Minibinder variants against the major exported protein of Pseudomonadota

Target sequence: MSSDYFAKITKADGESKKEGHVNEIEVLSWSWGVSNASSAGVGGGAGKGKATPSELTFMHNYDKASPVLASFCAKGTHIDEVKLTARKSGDGQEDYLIITMNGAFITSTQFSGGGGGDMVESVSCAFKKIKIEYKLQDDKGKLSAGPEMTWDLEANKVT

Starting binder sequence: QSPLQEAAQFARRQLAGVREAAPYLPPENARLIRRFFEEFLRMVRERMARRARKRGEDPAEVLAGQ

Co-folded model of the target and the binder:
Amino acid sequence: MSSDYFAKITKADGESKKEGHVNEIEVLSWSWGVSNASSAGVGGGAGKGKATPSELTFMHNYDKASPVLASFCAKGTHIDEVKLTARKSGDGQEDYLIITMNGAFITSTQFSGGGGGDMVESVSCAFKKIKIEYKLQDDKGKLSAGPEMTWDLEANKVT
Amino acid sequence: QSPLQEAAQFARRQLAGVREAAPYLPPENARLIRRFFEEFLRMVRERMARRARKRGEDPAEVLAGQ
Repeated sequence: MSSDYFAKITKADGESKKEGHVNEIEVLSWSWGVSNASSAGVGGGAGKGKATPSELTFMHNYDKASPVLASFCAKGTHIDEVKLTARKSGDGQEDYLIITMNGAFITSTQFSGGGGGDMVESVSCAFKKIKIEYKLQDDKGKLSAGPEMTWDLEANKVT
Repeated sequence: QSPLQEAAQFARRQLAGVREAAPYLPPENARLIRRFFEEFLRMVRERMARRARKRGEDPAEVLAGQ
């Protein structure tokens, strides 16, 4: 059994028809993490590393969101919210991981094709704030509040 | 790979990342990020163990490497 992933992006609808995630982007894979801001220098001051949350990158099959996301990237459009969710595969399953980014914009879109007939797009998003929630699930599958954190990049404050 | 295994891997990657990034973060931020992902991983592993028992599997074997 695998997870379904969805990206909901303000004013950039995808083609999902799945219950609870209609018109969201169906995501094939994604990545996010805390990284050292790629400083090569030591001792020089100007090269001092600074750790920040990475941009969120996801891959999806080309869909109707793709030209919109490309336009957002080219224009530097402000995006109120990007929400990535994970759930167990299947309709009626609840989201167990929710990543919410606010004050976002698209930093790159890239297509890759070949070998399978599908066109796959990679999208990277920057943001001013990120929230991560993991939901608790009891033996009956009911979700309830679990641990969460918010990282405000403008204030550089985690709560 | 199961959803629980994916979640555990994600949390482990973040814990490794914050350990390497800690010198470049405000100490309070590093502590809170670490605490969040430690709790996240703990809860995922508890769910994995519970699922293993319901399936008649050995939790220790299922949790190995998670």

All structures and effects on binding described here were computed, not measured.

1. The first candidate carried F10L, in the binder's first helix, where Phe10 rested against target Trp30 and Trp32. By the model, it was far less likely to bind, and the starting design remained the baseline. No reliable pose was obtained. Leucine is hydrophobic but has no flat ring, and it probably could not cover the two tryptophans as phenylalanine did.

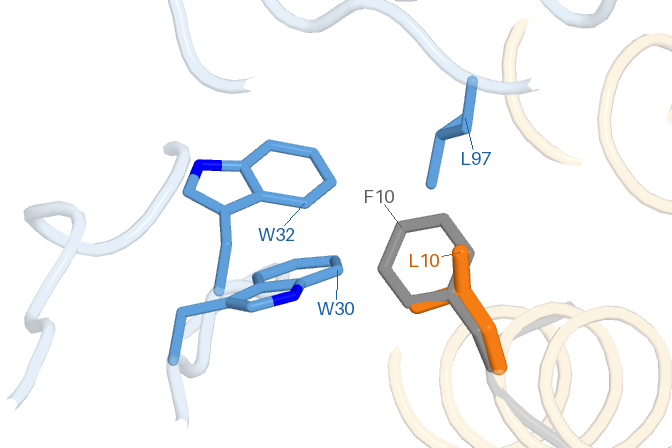
F10L is shown with the old side chain in gray, the new one in orange, and target Trp30, Trp32 and Leu97 in blue. Dashes in these pictures mark polar contacts in a single prediction; the description keeps to bonds found in a majority of the models.

2. This candidate combined F10Y, A21V and M43K. In the first helix, Phe10 lay on target Trp30 and Trp32 and Ala21 grazed target Val34 and Ala51; in the second, Met43 met target Tyr134, Leu136 and Pro147. The set was predicted to be strongly deleterious and was dropped. The binder could not be placed with confidence. Burying a hydroxyl, crowding position 21 or putting a charge on a nonpolar patch could each have contributed.

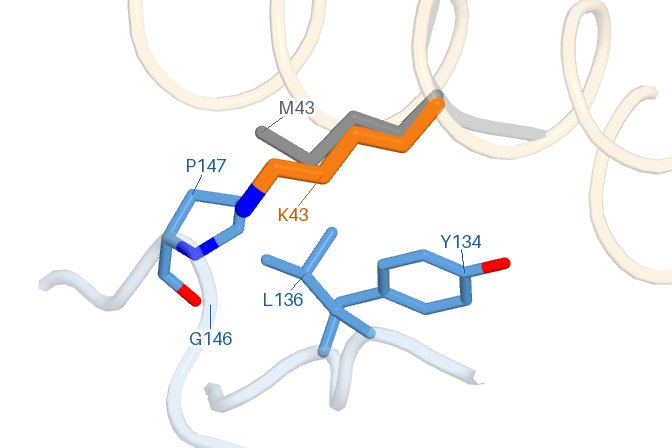
M43K is shown with target Tyr134, Leu136, Gly146 and Pro147, with the variant laid onto the earlier design's pose.

3. V44I enlarged a second-helix valine that touched target Tyr134. The model rated this candidate less likely to bind, so valine stayed. Isoleucine touched the same tyrosine and reached nothing new. The contacts did not explain the loss, although there may have been little room for the extra carbon.

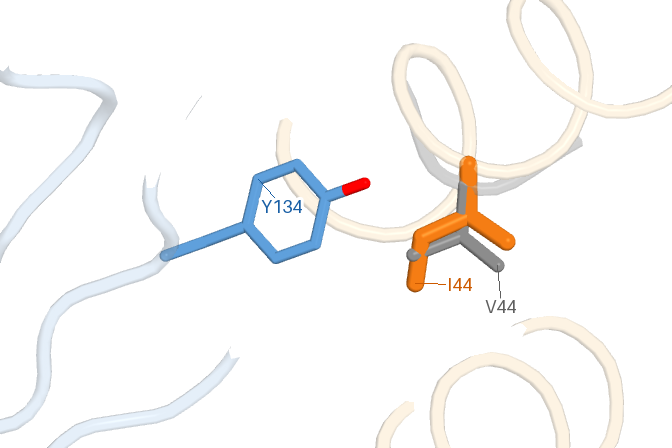
V44I is shown beside target Tyr134.

4. Q14F replaced a first-helix glutamine that lay against target Trp32 and hydrogen-bonded to its backbone. The mutation was predicted to be deleterious and was not kept. Phe14 spread over target Trp32, Gly33 and Val34, while binder Phe10 and Phe37 reached target Ile132 and binder Pro3 lost target Lys88. The added packing apparently did not make up for removing a polar partner from the target's backbone.

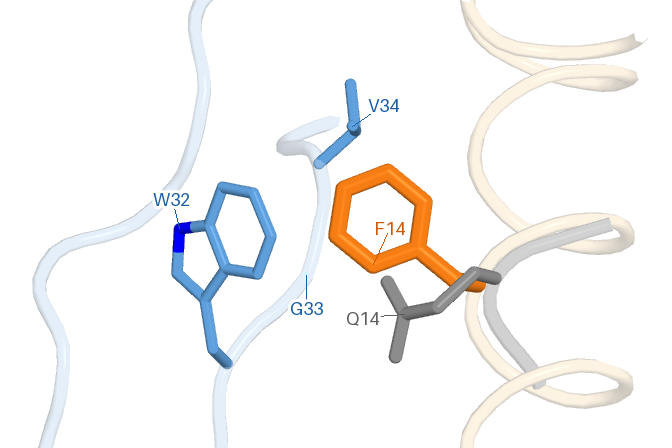
Q14F is shown with target Trp32, Gly33 and Val34.

5. L4I changed a leucine early in the first helix that only brushed target Tyr134. The prediction was neutral, and the baseline stood. Ile4 had no consistent contact with the target, which suggested that the shape of this peripheral side chain mattered little.

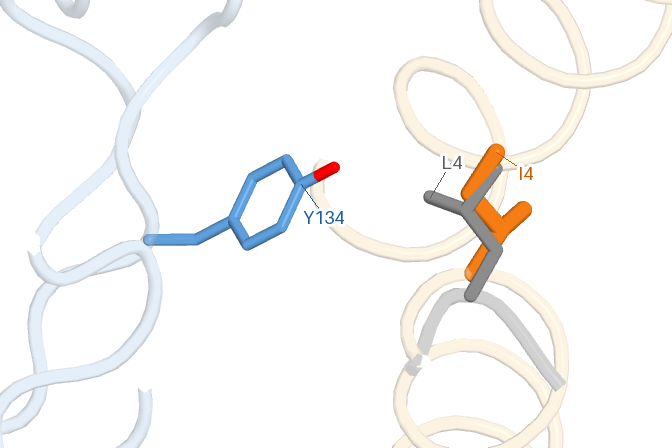
L4I is shown near target Tyr134.

6. Q1I altered the binder's first residue, which lay ahead of the helix in faint contact with target Met1 and Ser2. By the model, the candidate was about as likely to bind as the baseline, and it was set aside. Ile1 made the same faint contacts, probably burying too little surface to matter. Elsewhere, binder Arg47 came close to target Lys88, another positive charge.

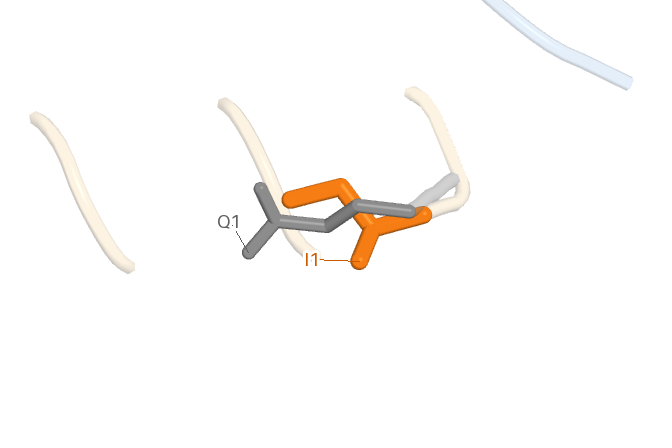
Q1I is shown with no target residue close enough to be drawn.

7. R47E reversed the charge of a second-helix arginine that hydrogen-bonded to target Tyr134 and leaned on target Gln137. It was predicted to be beneficial and entered the baseline. Glu47 lay against target Leu136, while binder Arg51, one turn along, gained hydrogen bonds to the backbone of target Gln137 and Asp138 and a contact with Asp139. The gain may have come from relieving repulsion near target Lys88, from the new hold on this segment, or from both.

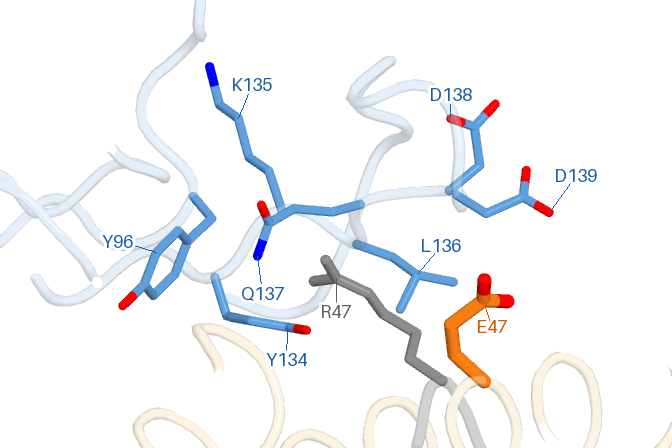
R47E is shown with target Tyr96 and the stretch from Tyr134 to Asp139.

8. R51E replaced the second-helix arginine that now bonded to the backbone of target Gln137 and Asp138 and lay against Asp138 and Asp139. The model found the candidate far less likely to bind, and Arg51 was retained. There was no trustworthy pose to inspect. Losing those bonds and bringing an acid toward two aspartates may have been costly in this particular baseline, but the cause remained uncertain.

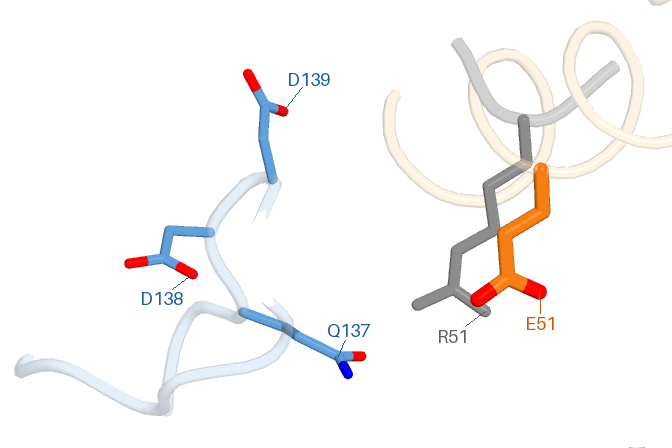
R51E is shown with target Gln137, Asp138 and Asp139.

9. N29V changed an asparagine near the start of the second helix. Asn29 hydrogen-bonded to the backbone of target Asn156 and Val158 and to the Asn156 side chain, and it also touched target Lys157 and Val158. The predicted effect was strongly deleterious, leaving the baseline unchanged. No dependable pose emerged. Valine's side chain cannot form hydrogen bonds, so the mutation probably removed a polar anchor on the target's C-terminal strand.

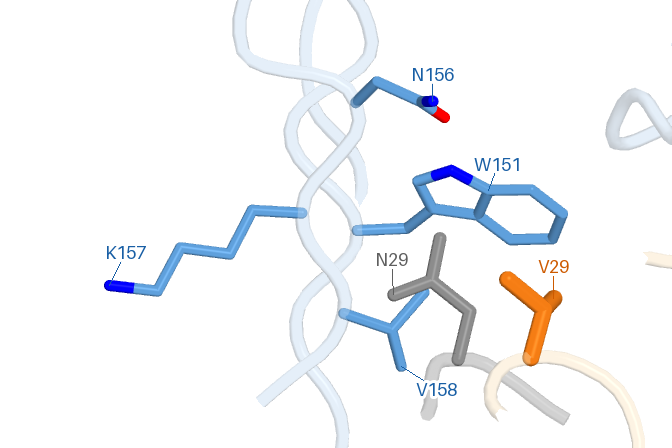
N29V is shown with target Trp151, Asn156, Lys157 and Val158.

10. Y24H put a smaller ring at the end of the first helix. Tyr24 covered target Asn36 and the stretch from Lys48 to Ala51, with a backbone-to-backbone hydrogen bond to Ala51. The mutation was predicted to be neutral and was not carried forward. His24 kept all of this except the Lys48 contact, and binder Glu47 gained a contact with target Asp138. Either ring seemed adequate, perhaps partly because the hydrogen bond did not involve the side chain.

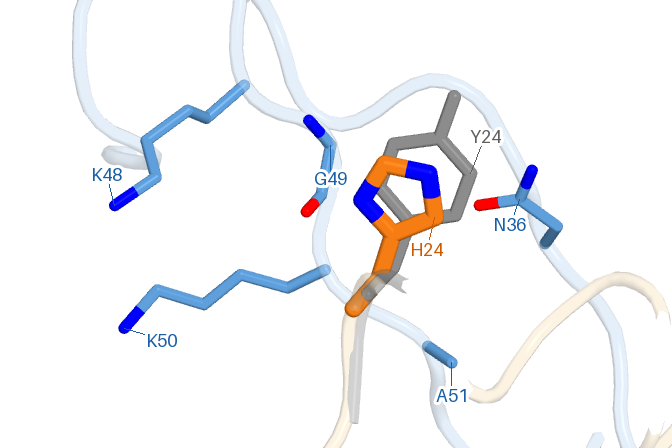
Y24H is shown with target Asn36, Lys48, Gly49, Lys50 and Ala51.

11. E47Y placed an aromatic ring where the second-helix glutamate touched target Leu136. This candidate was less likely to bind, by the model, and Glu47 stayed. Tyr47 lay against target Gln137 and hydrogen-bonded to it, but binder Arg51 lost its bonds to the backbone of target Gln137 and Asp138, and binder Glu6 lost one to target Tyr96. The bulky, uncharged ring probably unsettled the polar arrangement that glutamate had allowed.

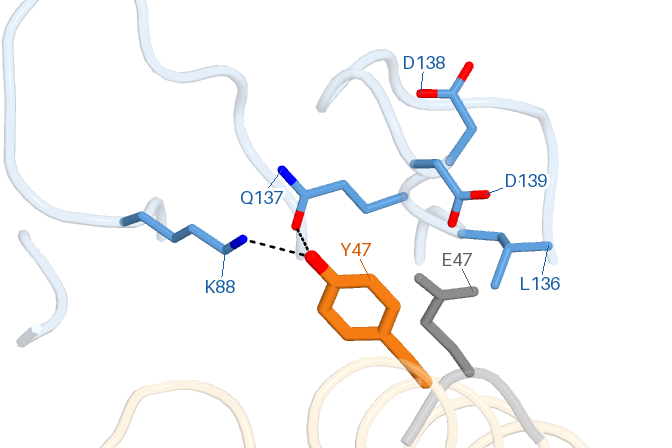
E47Y is shown with target Lys88 and the stretch from Leu136 to Asp139.

12. Q14N shortened the first-helix glutamine that touched target Trp32 and bonded to its backbone. The model judged the candidate more likely to bind, and it became the baseline, now carrying R47E and Q14N. Asn14 bonded to the backbone of target Val34 instead, and binder Phe37 gained a contact with target Trp32. The shorter amide may have let the helices settle better while still offering the backbone a polar partner, which phenylalanine could not do.

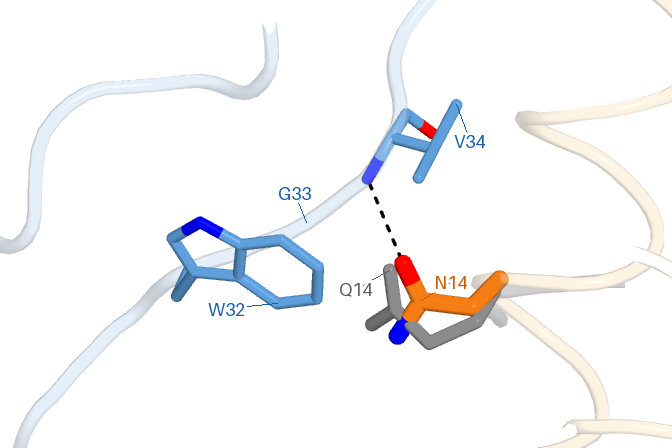
Q14N is shown with target Trp32, Gly33 and Val34.

13. R51E was tried again, now alongside binder Asn14. Arg51 still bonded to the backbone of target Gln137 and Asp138 and touched Asp139. This time the prediction was neutral, and the baseline was kept. Glu51 only grazed target Lys88. Binder Glu47 gained a hydrogen bond to target Tyr134 and binder Pro3 reached target Met1, while binder Glu6, Phe10 and Met43 lost their links to target Tyr96, Leu97 and Gly146, respectively. Gains may have offset losses, and the contrast with candidate 8 suggested that the need for Arg51 depended on the rest of the binder.

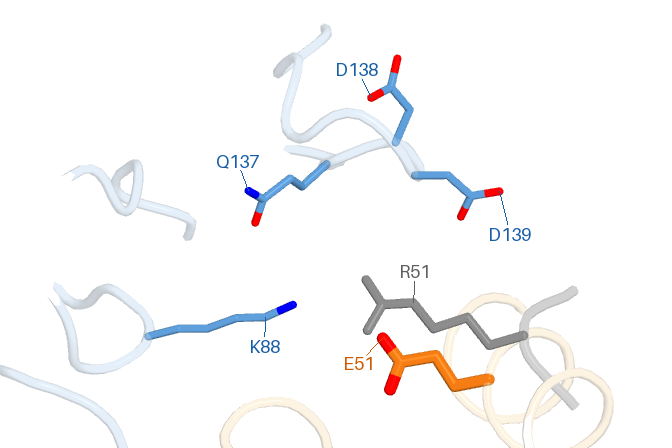
R51E is shown with target Lys88, Gln137, Asp138 and Asp139.

14. F36Y added a hydroxyl to a second-helix ring seated among target Ile132, Pro147, Glu148 and Met149. It was predicted to be deleterious and was discarded. Tyr36 kept those contacts and hydrogen-bonded to the Ile132 backbone, and binder Arg13 gained a bond to the backbone of target Trp32. The contacts alone did not account for the result. Stripping water from the hydroxyl in a largely nonpolar site may have cost more than the new bond returned.

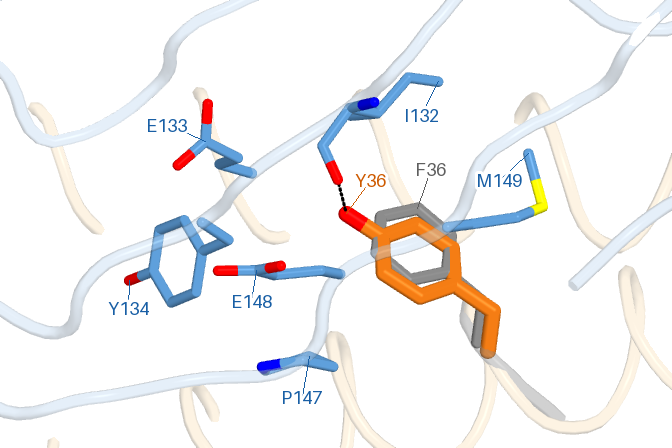
F36Y is shown with target Ile132 to Tyr134 and Pro147 to Met149.

15. R35E reversed the charge of a second-helix arginine that had no lasting contact with the target. The model rated the candidate neither more nor less likely to bind, so the baseline kept Arg35. Glu35 also stayed clear of the target, the likely reason that its charge made little difference.

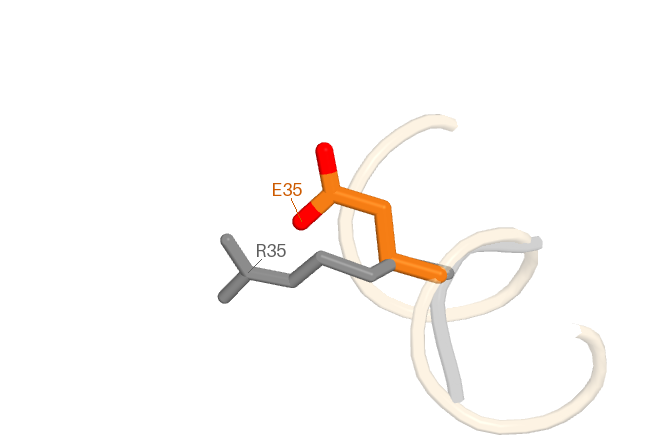
R35E is shown with no target residue near enough to be drawn.

16. This candidate combined P26E, M43A and R51E. Pro26, in the loop between the helices, touched target Asn156; Met43 lay on target Leu136, Gly146 and Pro147; and Arg51 held the target's Gln137 to Asp139 segment. Together the mutations were predicted to be beneficial, and all three joined the baseline. Glu26 only skimmed target Asn156, Ala43 touched target Tyr134, and Glu51 had no stable contact. Binder Glu47 traded its contact with target Leu136 for a hydrogen bond to Tyr134, and binder Arg50 bonded to the backbone of target Gln137. Binder Pro3 reached target Met1, while binder Glu6 and Phe10 lost target Tyr96 and Leu97, respectively. The second helix may have reseated itself. R51E alone had been neutral in this baseline, so at least one other mutation seemed necessary, but neither could be singled out.

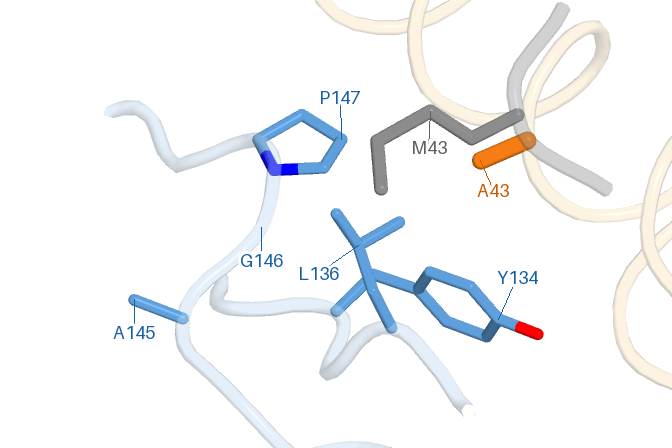
M43A is shown with target Tyr134, Leu136, Ala145, Gly146 and Pro147.

17. N14Q, Y24F and E47Q were made together. Asn14 bonded to the backbone of target Val34, Tyr24 rested on target Asn36, Lys50 and Ala51, and Glu47 bonded to target Tyr134 and the Gln137 backbone. By the model, the candidate was less likely to bind, and none of its mutations was kept. Gln14 bonded to the backbone of both target Trp32 and Val34. Phe24 exchanged target Asn36 for Gly49 and made a backbone bond with Ala51. Gln47 bonded to target Gln137 but lost Tyr134, and binder Glu51 formed a salt bridge with target Lys88. Undoing Q14N and removing the charge at position 47 were plausible causes, given the earlier single mutations, but the effects could not be separated.

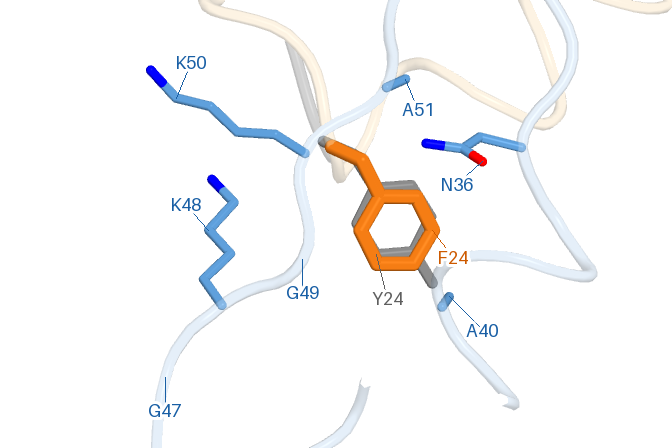
Y24F is shown with target Asn36, Ala40 and the stretch from Gly47 to Ala51.

18. E26Q removed the charge from the binder's loop glutamate, which had only a marginal contact with target Asn156. The mutation was predicted to be strongly deleterious, and Glu26 stayed. Gln26 made no persistent contact, and far along the second helix, binder Arg50 lost a salt bridge with target Asp139. The local contacts did not explain so large an effect, though the distant loss hinted at a shift in the whole pose.

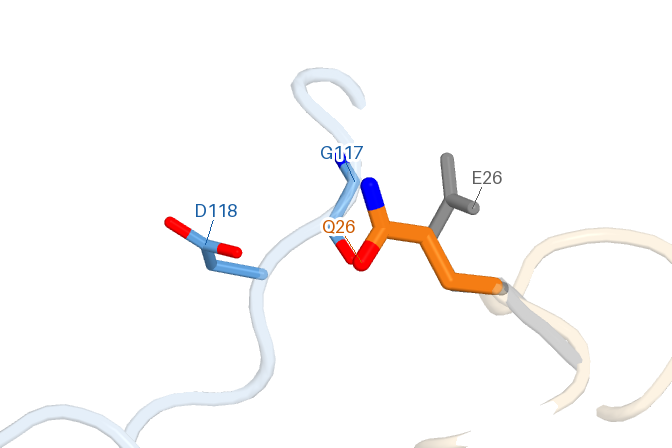
E26Q is shown with target Gly117 and Asp118, with the old binder laid onto the new pose.

The best design overall was candidate 16: QSPLQEAAQFARRNLAGVREAAPYLEPENARLIRRFFEEFLRAVREEMAREARKRGEDPAEVLAGQ

It carried Q14N, P26E, M43A, R47E and R51E. By the model, it was far more likely to bind than the starting design, and its interface was predicted with confidence.

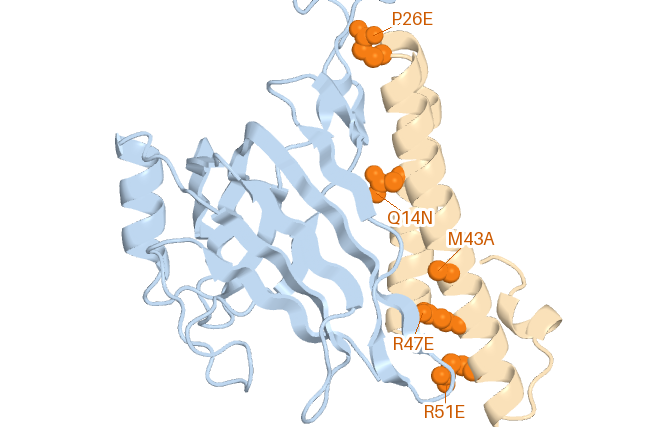
The whole final complex is shown with the target in pale blue, the binder in pale orange, and the side chains that differ from the start as orange spheres.

The predictions favored a binder with a hydrophobic face laid across the target's strands. Binder Phe10 and Phe37 met target Trp32, binder Phe36 sat among target Ile132, Pro147 and Met149, and binder Phe40, Ala43 and Val44 gathered around target Tyr134. Binder Leu25, Leu32 and Ile33, which were never varied, extended this face toward target Trp151 and Val158. Phenylalanine was preferred to leucine at position 10 and to tyrosine at 36, and valine to isoleucine at 44, while either tyrosine or histidine served at 24.

Around that face, the predictions favored short amides that could bond to the target's backbone: binder Asn14 at target Val34, and binder Asn29 at target Asn156 and Val158. They also favored glutamate at binder position 47, near target Tyr134 and Gln137, and, for unclear reasons, glutamate over glutamine at 26. The mutations tried at binder positions 1, 4 and 35 made little difference, and position 51 depended on its context. The changes to avoid, by the model, were replacing the backbone-bonding amides with hydrophobic residues, adding bulk or a hydroxyl to the nonpolar face, and placing a positive charge or a large ring at position 47.